User: What surface does this antibody Fv cover on its target, the BRCT domain of DNA ligase from Roiseflexus's genus, Roseiflexus sp.?

Target: SRGNALAGKTFVITGTLPSMSREEASALITAHGGKVSGSVSKKTDYLVIGAEPGGTKFAKAQELGIPMIDEAGLLALIGSGRTADDQATPA

Starting Fv: VH: EVQLVESGGGLVQPGGSLRLSCAASGFTIRNYDMSWVRQAPGKGLEWVATIYKNIRTTYYLDSVKGRFTISRDSSKNTLYLQMNSLRAEDTAVYYCAPIKKNRFDYWGQGTLVTVSS VL: DIQMTQSPSSLSASVGDRVTITCKASQNIDEYLAWYQQKPGKAPKTLIYLSSKLETGVPSRFSGSGSGTDFTLTISSLQPEDFATYFCLQVDVKGGTFGQGTKVEIK

A model of the two together, with the target as the first chain:
């Protein structure tokens, strides 16, 4: 892998991301040391939400208190230094 | 300790505009997913709009898309609902509420919006 | 989108009665349903979440059950303070869908 910014972290993707396919997002996560899972569990570190996300993955993430982010949030986890006055901050 | 105070309601003609405010205390609004929920007089509850803490996309009831905008101002710890092109069917008490663990955790007292000729 | 159909729309009952209210979802929502109580002029109050979990401070006479599409709220012995309107809520990314409500009135 080219990096390890996401090492030890597990992601679930739901919905369609604005600038990349689900496959591209999975490859990006994996390339930075993360794992992608098909279902939300207590081991999930982030739910990545795109357009028209599936309702049950969302509800499960809320139940388990799993942080929810969008594509911009995912990219911020990979890169450093994001200027966002009204954007979500990492927990 | 947690309090939510809605304001900005009133009487407005069809086609008019109002901006509702929800001032929060006891917690930082930017750290929570927040919704507006409304209730027409004598009727049931209807979800209106949601803003998530870590997601740029805001979500709306289909009948209000394009007319209503949810936003927040972290410096004032306040949630807003900008309501444009108001219709009679928008008449309701409007509540704001944070979302936690598959439910609305706390509710404000609501602010009444009446849309009438 | 998911439709929530709540039954009955109203009922009359006496103190001490067992009251049952149902909600039906138009498609599977697993256990992701909450029940709310609302008294006139007041904001709603959560009773039950995740279909069957009792919210803090809610009396044990309230209980919830069901999964998938069919859900039930039960009040085992109705008290004077329980005369109110009850709503179910299915929560999703758009915010959620409420049932139309059940008004529980004094007989």
């Amino acid at each position: 892998s080219r990096g390890n910014a996401l090492a030890g972290k597990t992601f679930v993707i739901t919905g369609t991301l604005p600038s990349m396919s689900r496959e591209e997002a999975s490859a990006l996560i994996t390339a930075h040391g993360g794992k992608v899972s098909g279902s939300v569990s207590k081991k999930t570190d982030y739910l990545v939400i795109g357009a028209e996300p599936g309702g049950t993955k969302f509800a499960k993430a809320q139940e388990l208190g799993i942080p929810m982010i969008d594509e911009a949030g995912l990219l911020a986890l990979i890169g450093s230094g994001r200027t966002a006055d009204d954007q979500a901050t990492p927990a | 300790e947690v309090q939510l105070v809605e304001s900005g309601g009133g009487l407005v003609q069809p086609g008019g505009s109002l901006r509702l405010s929800c001032a929060a205390s006891g917690f930082t609004i930017r750290n929570y997913d927040m919704s507006w929920v409304r209730q027409a007089p004598g009727k049931g509850l209807e979800w209106v709009a949601t803003i998530y803490k870590n997601i740029r996309t805001t979500y709306y009831l289909d009948s209000v898309k394009g007319r209503f905008t949810i936003s927040r101002d972290s410096s004032k710890n306040t949630l807003y609902l900008q309501m444009n092109s108001l219709r009679a069917e928008d008449t309701a008490v409007y509540y704001c509420a944070p979302i936690k663990k598959n439910r609305f955790d706390y509710w404000g007292q609501g602010t009444l919006v009446t849309v009438s000729s | 989108d998911i439709q929530m159909t709540q039954s009955p729309s109203s009922l009359s009952a006496s103190v001490g009665d067992r009251v049952t209210i149902t909600c039906k979802a138009s498609q599977n929502i697993d256990e992701y349903l909450a029940w709310y109580q609302q008294k006139p002029g007041k904001a709603p109050k959560t009773l039950i979440y995740l279909s069957s979990k009792l919210e803090t401070g809610v009396p044990s006479r309230f209980s919830g059950s069901g999964s998938g599409t069919d859900f039930t709220l039960t009040i085992s012995s109705l008290q004077p303070e329980d005369f109110a309107t009850y709503f179910c809520l299915q929560v999703d990314v758009k915010g959620g869908t409420f049932g139309q409500g059940t008004k529980v009135e004094i007989k």

Expert: It covers a helix bearing target A59, Q62 and E63, and a neighboring hydrophobic patch of I49, P53, F58, M68 and I69. Heavy-chain CDR-H2 lies on the patch, with light-chain V93 at its edge, while CDR-H3 and light-chain Y32 meet the helix. Numbering is sequential along each chain. All structures and outcomes here are computed, not measured.

User: How does heavy-chain K101Q compare with the starting design?

Expert: It ranks higher and becomes the parent, the design that candidates are built on and compared with. The lysine in CDR-H3 only grazes target Q62 and E63, whereas glutamine hydrogen-bonds to the E63 backbone. That bond plausibly outweighs the packing that heavy-chain N102 loses against target Q62.

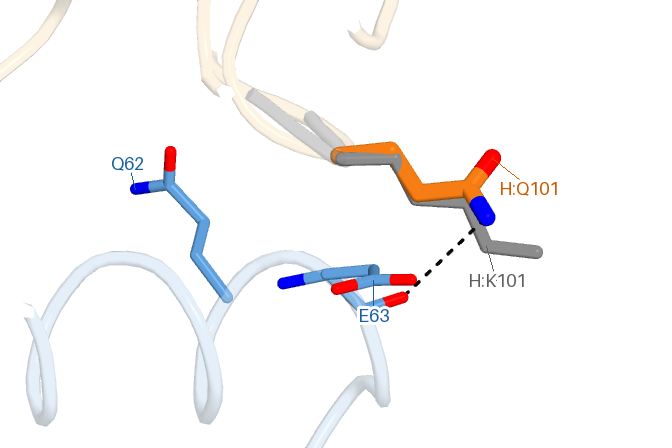
Heavy-chain K101Q beside target Q62 and E63, with the old side chain gray, the new one orange and target residues blue. Only one of the repeated predictions is pictured each time, with dashes for its possible hydrogen bonds; the text goes by what most predictions agree on, which may be fewer bonds.

User: What about light-chain V93P, in CDR-L3?

Expert: This candidate comes out behind in the prediction. Proline rests on target P53 and F58 just as valine does, but heavy-chain Q101 loses its bond to the target E63 backbone. Proline's constrained backbone may alter how the loops sit.

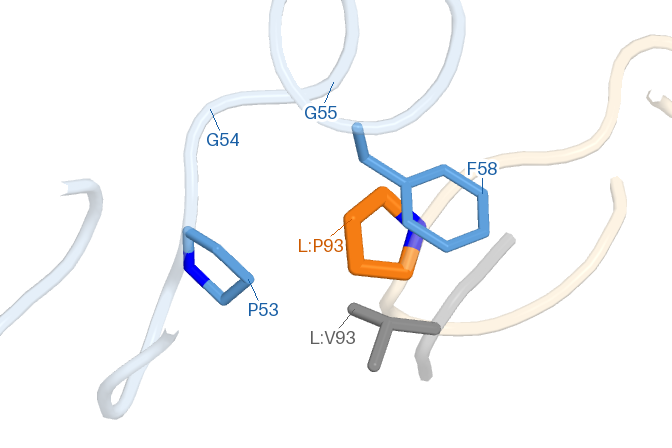
Light-chain V93P with target P53, G54, G55 and F58.

User: And light-chain Y32V?

Expert: It is expected to reduce affinity. The CDR-L1 tyrosine lies along target T56, A59, K60 and E63 and hydrogen-bonds to E63. Valine, short and without a hydroxyl, reaches only A59, which probably leaves too much of the helix uncovered.

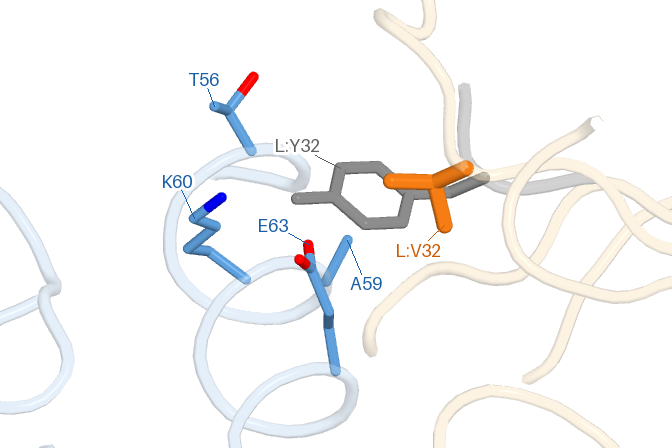
Light-chain Y32V with target T56, A59, K60 and E63.

User: What does heavy-chain T57R do in CDR-H2?

Expert: It ranks far lower. Threonine just brushes target D70. Arginine finds a hydrogen bond to the target G50 backbone, but the pose shifts, heavy-chain Y52 leaves target M68, and heavy-chain Q101 loses its backbone bond. The new contact seems a poor trade for the established ones.

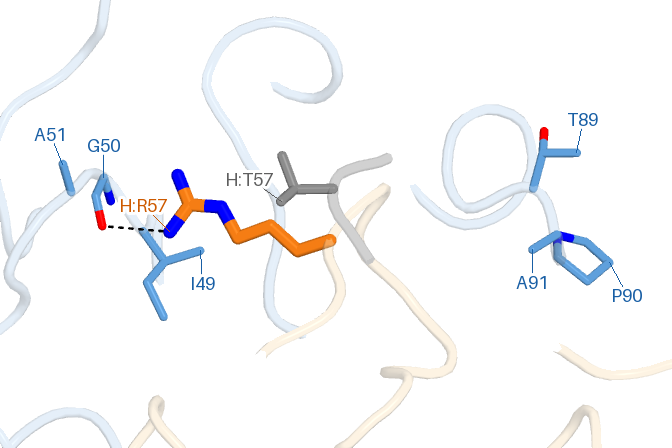
Heavy-chain T57R with target I49, G50, A51, T89, P90 and A91.

User: How does heavy-chain D33G fare?

Expert: It is computed to be strongly unfavorable, and no reliable pose emerges. This CDR-H1 aspartate makes only glancing contact with target M68, too little to explain the result. It may support the surrounding loops in a way flexible glycine cannot.

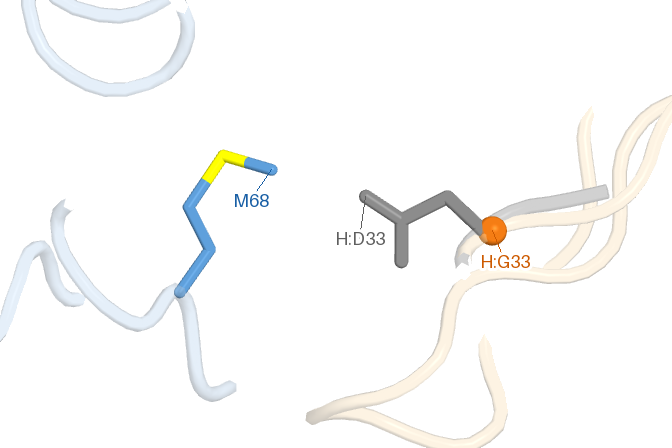
Heavy-chain D33G near target M68, with the variant laid onto the earlier design's pose.

User: What happens with light-chain V93F?

Expert: It is expected to enhance affinity and is carried forward. Phenylalanine keeps valine's contacts with target P53 and F58 and extends to I49, while heavy-chain N102 regains its packing on target Q62. The larger aromatic side chain likely fills the hydrophobic patch more fully.

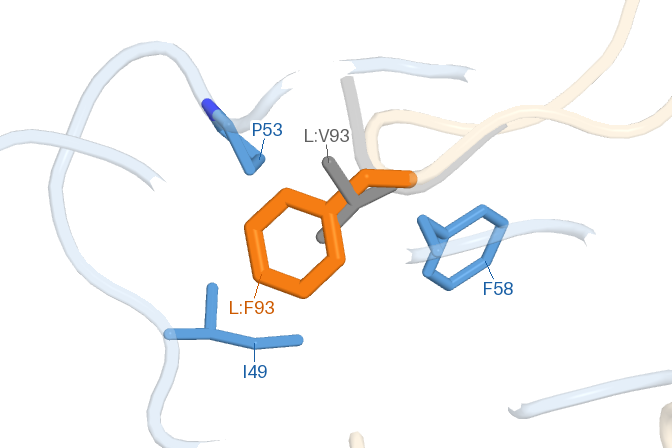
Light-chain V93F with target I49, P53 and F58.

User: And heavy-chain I55M?

Expert: The prediction puts it behind the parent. Isoleucine in CDR-H2 sits against target I49, M68, I69 and D70, and methionine keeps all but I49. Both are hydrophobic, so the branched shape may be what suits this spot.

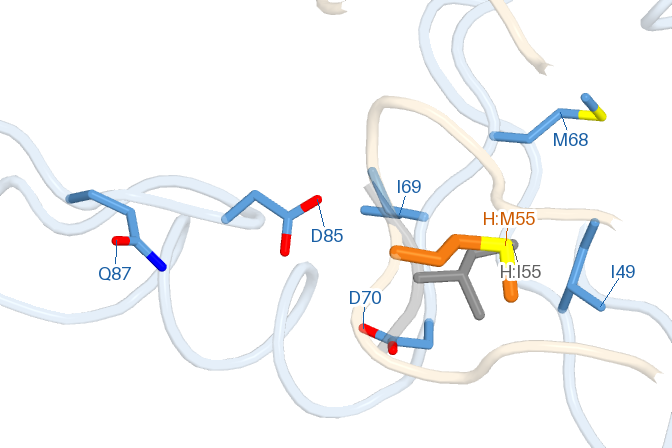
Heavy-chain I55M with target I49, M68, I69, D70, D85 and Q87.

User: What about heavy-chain N102Y, in CDR-H3?

Expert: It ranks far lower, with no dependable pose. Asparagine hydrogen-bonds to the backbone of target A59 and E63, bonds to Q62 through its own backbone, and nestles against Q62 and E63. A bulky ring probably cannot reproduce that close polar fit.

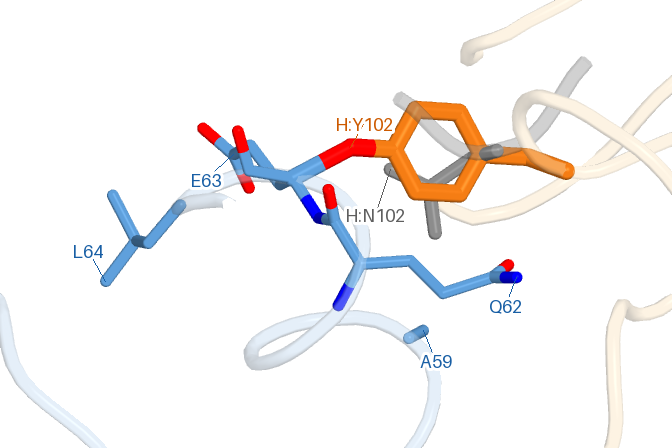
Heavy-chain N102Y with target A59, Q62, E63 and L64.

User: How does heavy-chain T58W compare?

Expert: It comes out well behind in the prediction. Threonine touches T89 in the target's tail, and tryptophan touches A88 instead. Light-chain D30 and Y32 gain contact with target T56, including a hydrogen bond from D30. However, heavy-chain Y52 loses target M68, Q101 loses its backbone bond, and N102 loses its packing on target Q62. These central contacts appear to matter more than the gains.

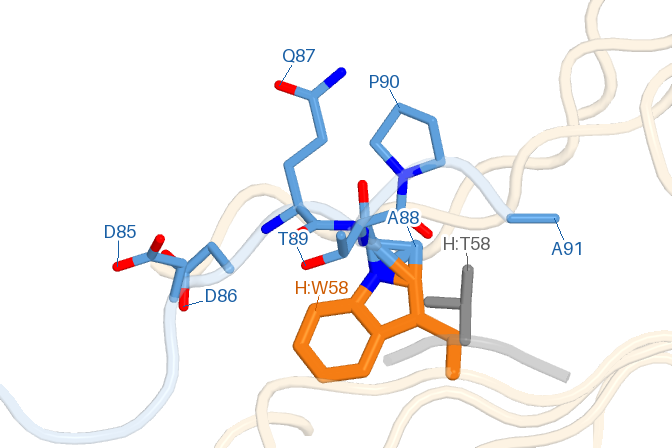
Heavy-chain T58W with target D85 through A91.

User: And heavy-chain N102D?

Expert: It is expected to reduce affinity sharply. The binder adopts a different pose, with aspartate forming a salt bridge to target R22 in place of asparagine's bonds to the helix. Although similar in size, aspartate cannot donate side-chain hydrogen bonds to backbone carbonyls, and its charge may be unwelcome beside target E63.

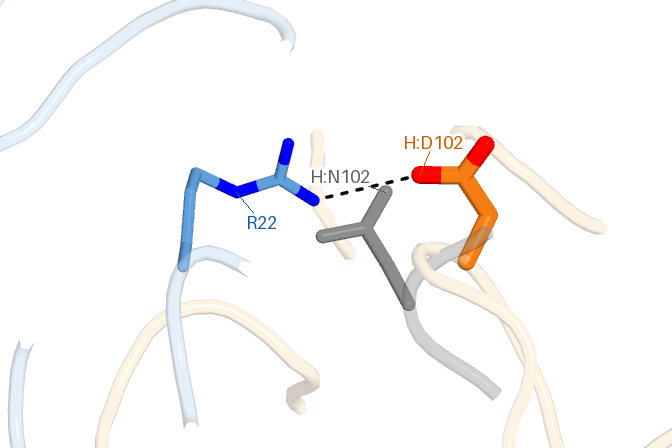
Heavy-chain N102D with target R22, with the old binder laid onto the new pose.

User: What does heavy-chain R30Q do in CDR-H1?

Expert: This change is computed to be unfavorable. The pose shifts, although neither arginine nor glutamine holds a steady contact with the target. Direct contacts therefore do not explain the outcome.

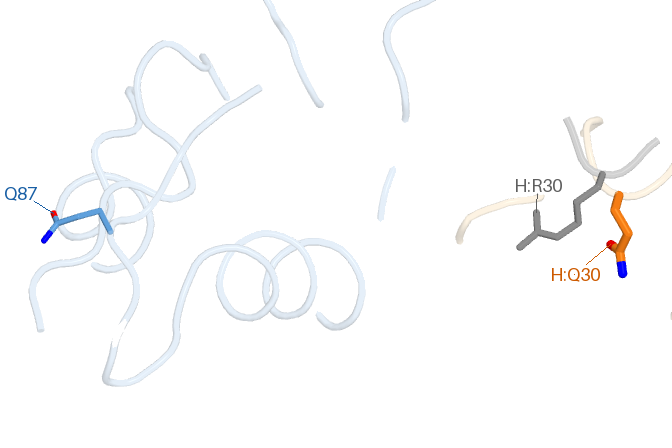
Heavy-chain R30Q with target Q87.

User: What about light-chain G96A?

Expert: It comes out ahead in the prediction and joins heavy-chain Q101 and light-chain F93 in the parent. Neither residue makes lasting contact with the target, so the contacts offer no reason. Alanine restricts the backbone more than glycine and might steady CDR-L3, which carries F93.

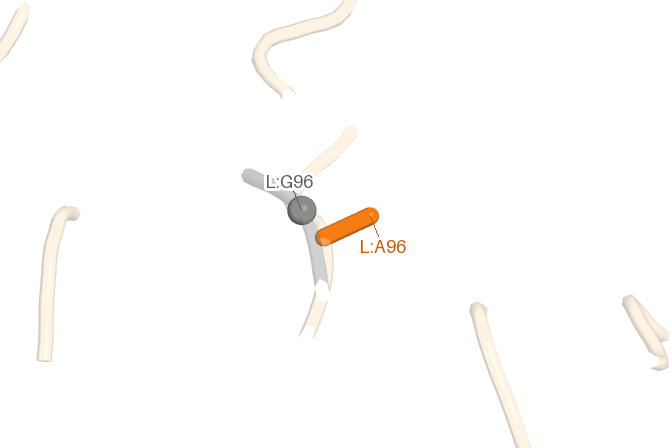
Light-chain G96A, with no target residue close enough to be drawn.

User: How does heavy-chain Y59T fare?

Expert: It ranks lower. Neither side chain engages the target consistently, but heavy-chain Y52 loses target M68, and light-chain K94 loses the salt bridge to target E52 that it has in the parent. The tyrosine may help position these residues from behind.

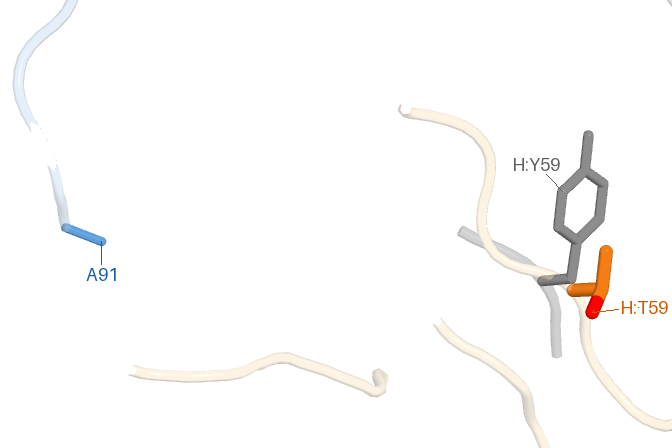
Heavy-chain Y59T with target A91.

User: And light-chain D30T?

Expert: Predicted affinity is about the same, so the parent stays. The CDR-L1 aspartate only skims target T56, and threonine has no stable contact, so little seems to be at stake.

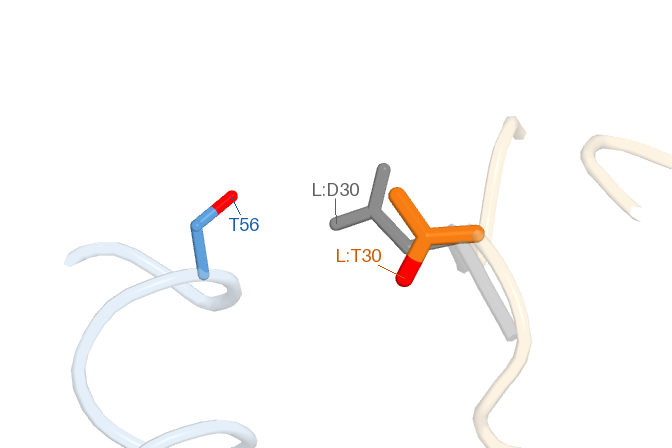
Light-chain D30T with target T56.

User: What happens with heavy-chain T57Q?

Expert: It ranks about level and is not kept. Threonine has no persistent target contact in this parent, and glutamine adds none. Its tolerance suggests that arginine's trouble here comes from charge or extra reach, though the parents differ.

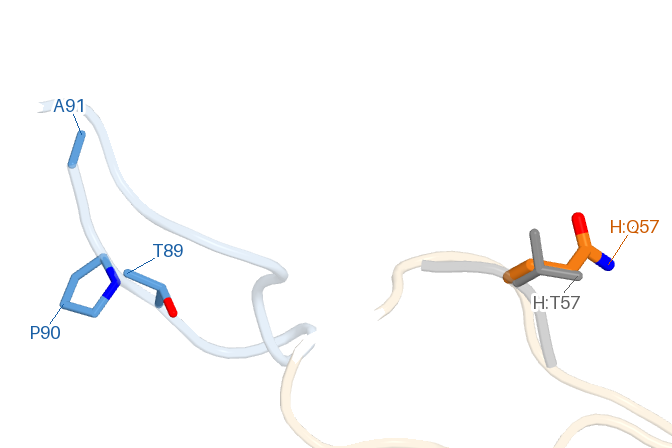
Heavy-chain T57Q with target T89, P90 and A91.

User: What about heavy-chain N102G?

Expert: It is computed to be highly unfavorable. Asparagine's hydrogen bonds to target Q62 and to the backbone of A59 and E63 vanish, leaving glycine scarcely touching Q62. With larger, charged and smaller replacements all far behind, the compact neutral amide appears to be what this site needs.

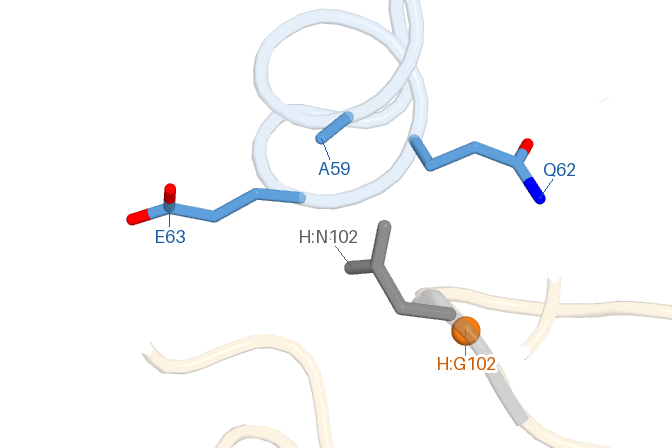
Heavy-chain N102G with target A59, Q62 and E63.

User: And heavy-chain R30K?

Expert: The prediction shows little difference, and arginine stays. Neither residue settles against the target. Since lysine is tolerated and glutamine is not, positive charge may help at long range, perhaps with the target's acidic tail, though no steady contact shows this.

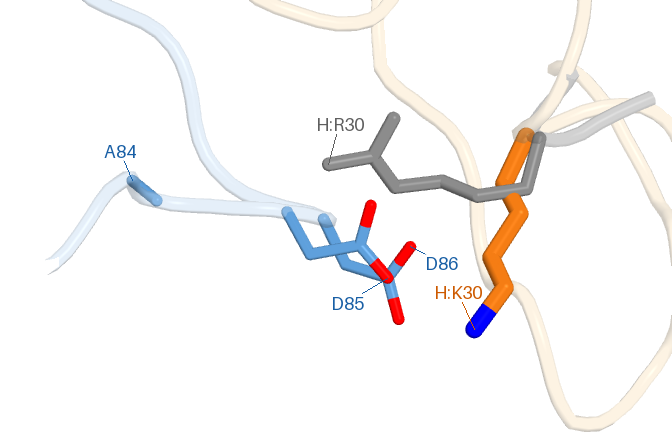
Heavy-chain R30K with target A84, D85 and D86.

User: How does light-chain L50A compare?

Expert: It ranks about even with the parent and is not adopted. The CDR-L2 leucine leans on target E63, which alanine no longer does. The pose shifts, and heavy-chain N102 loses its bond to the E63 backbone. The contacts do not explain why these losses cost so little.

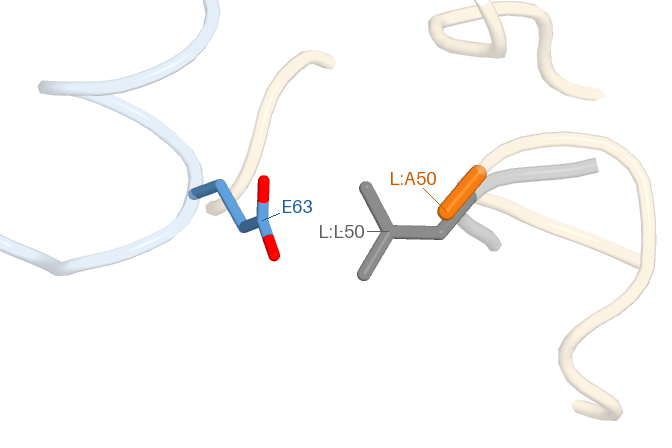
Light-chain L50A with target E63.

User: Which design is best overall?

Expert: The one combining heavy-chain K101Q with light-chain V93F and G96A. It ranks far higher than the start, and its interface is predicted with confidence.

Final Fv: VH: EVQLVESGGGLVQPGGSLRLSCAASGFTIRNYDMSWVRQAPGKGLEWVATIYKNIRTTYYLDSVKGRFTISRDSSKNTLYLQMNSLRAEDTAVYYCAPIKQNRFDYWGQGTLVTVSS VL: DIQMTQSPSSLSASVGDRVTITCKASQNIDEYLAWYQQKPGKAPKTLIYLSSKLETGVPSRFSGSGSGTDFTLTISSLQPEDFATYFCLQVDFKGATFGQGTKVEIK

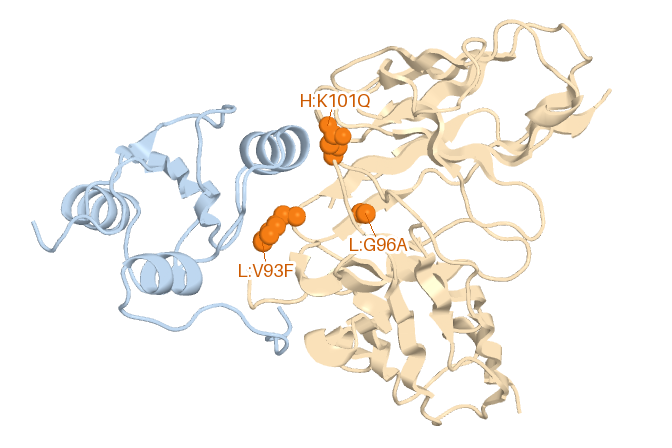
The whole final complex, with the target pale blue, the binder pale orange and side chains that differ from the start as orange spheres.

User: What does this target want from a binder?

Expert: Along the target helix, the predictions favor neutral hydrogen-bonding side chains: asparagine at heavy-chain 102, glutamine at heavy-chain 101, and tyrosine at light-chain 32 to cover target A59 and bond to E63. On the hydrophobic patch they favor phenylalanine at light-chain 93 and branched isoleucine at heavy-chain 55, both reaching target I49. Heavy-chain Y52 on target F58 and M68, and light-chain K94 paired with target E52, also contribute contacts, though neither is changed directly.

Away from the main contacts, the predictions favor alanine at light-chain 96, keeping heavy-chain D33 and Y59, and a positive residue at heavy-chain 30. Light-chain 30 and 50 tolerate the replacements tried, as heavy-chain 57 does glutamine. The predictions disfavor replacing heavy-chain N102, shrinking light-chain Y32, proline at light-chain 93, and arginine at heavy-chain 57 or tryptophan at 58, where new peripheral contacts come with the loss of central ones.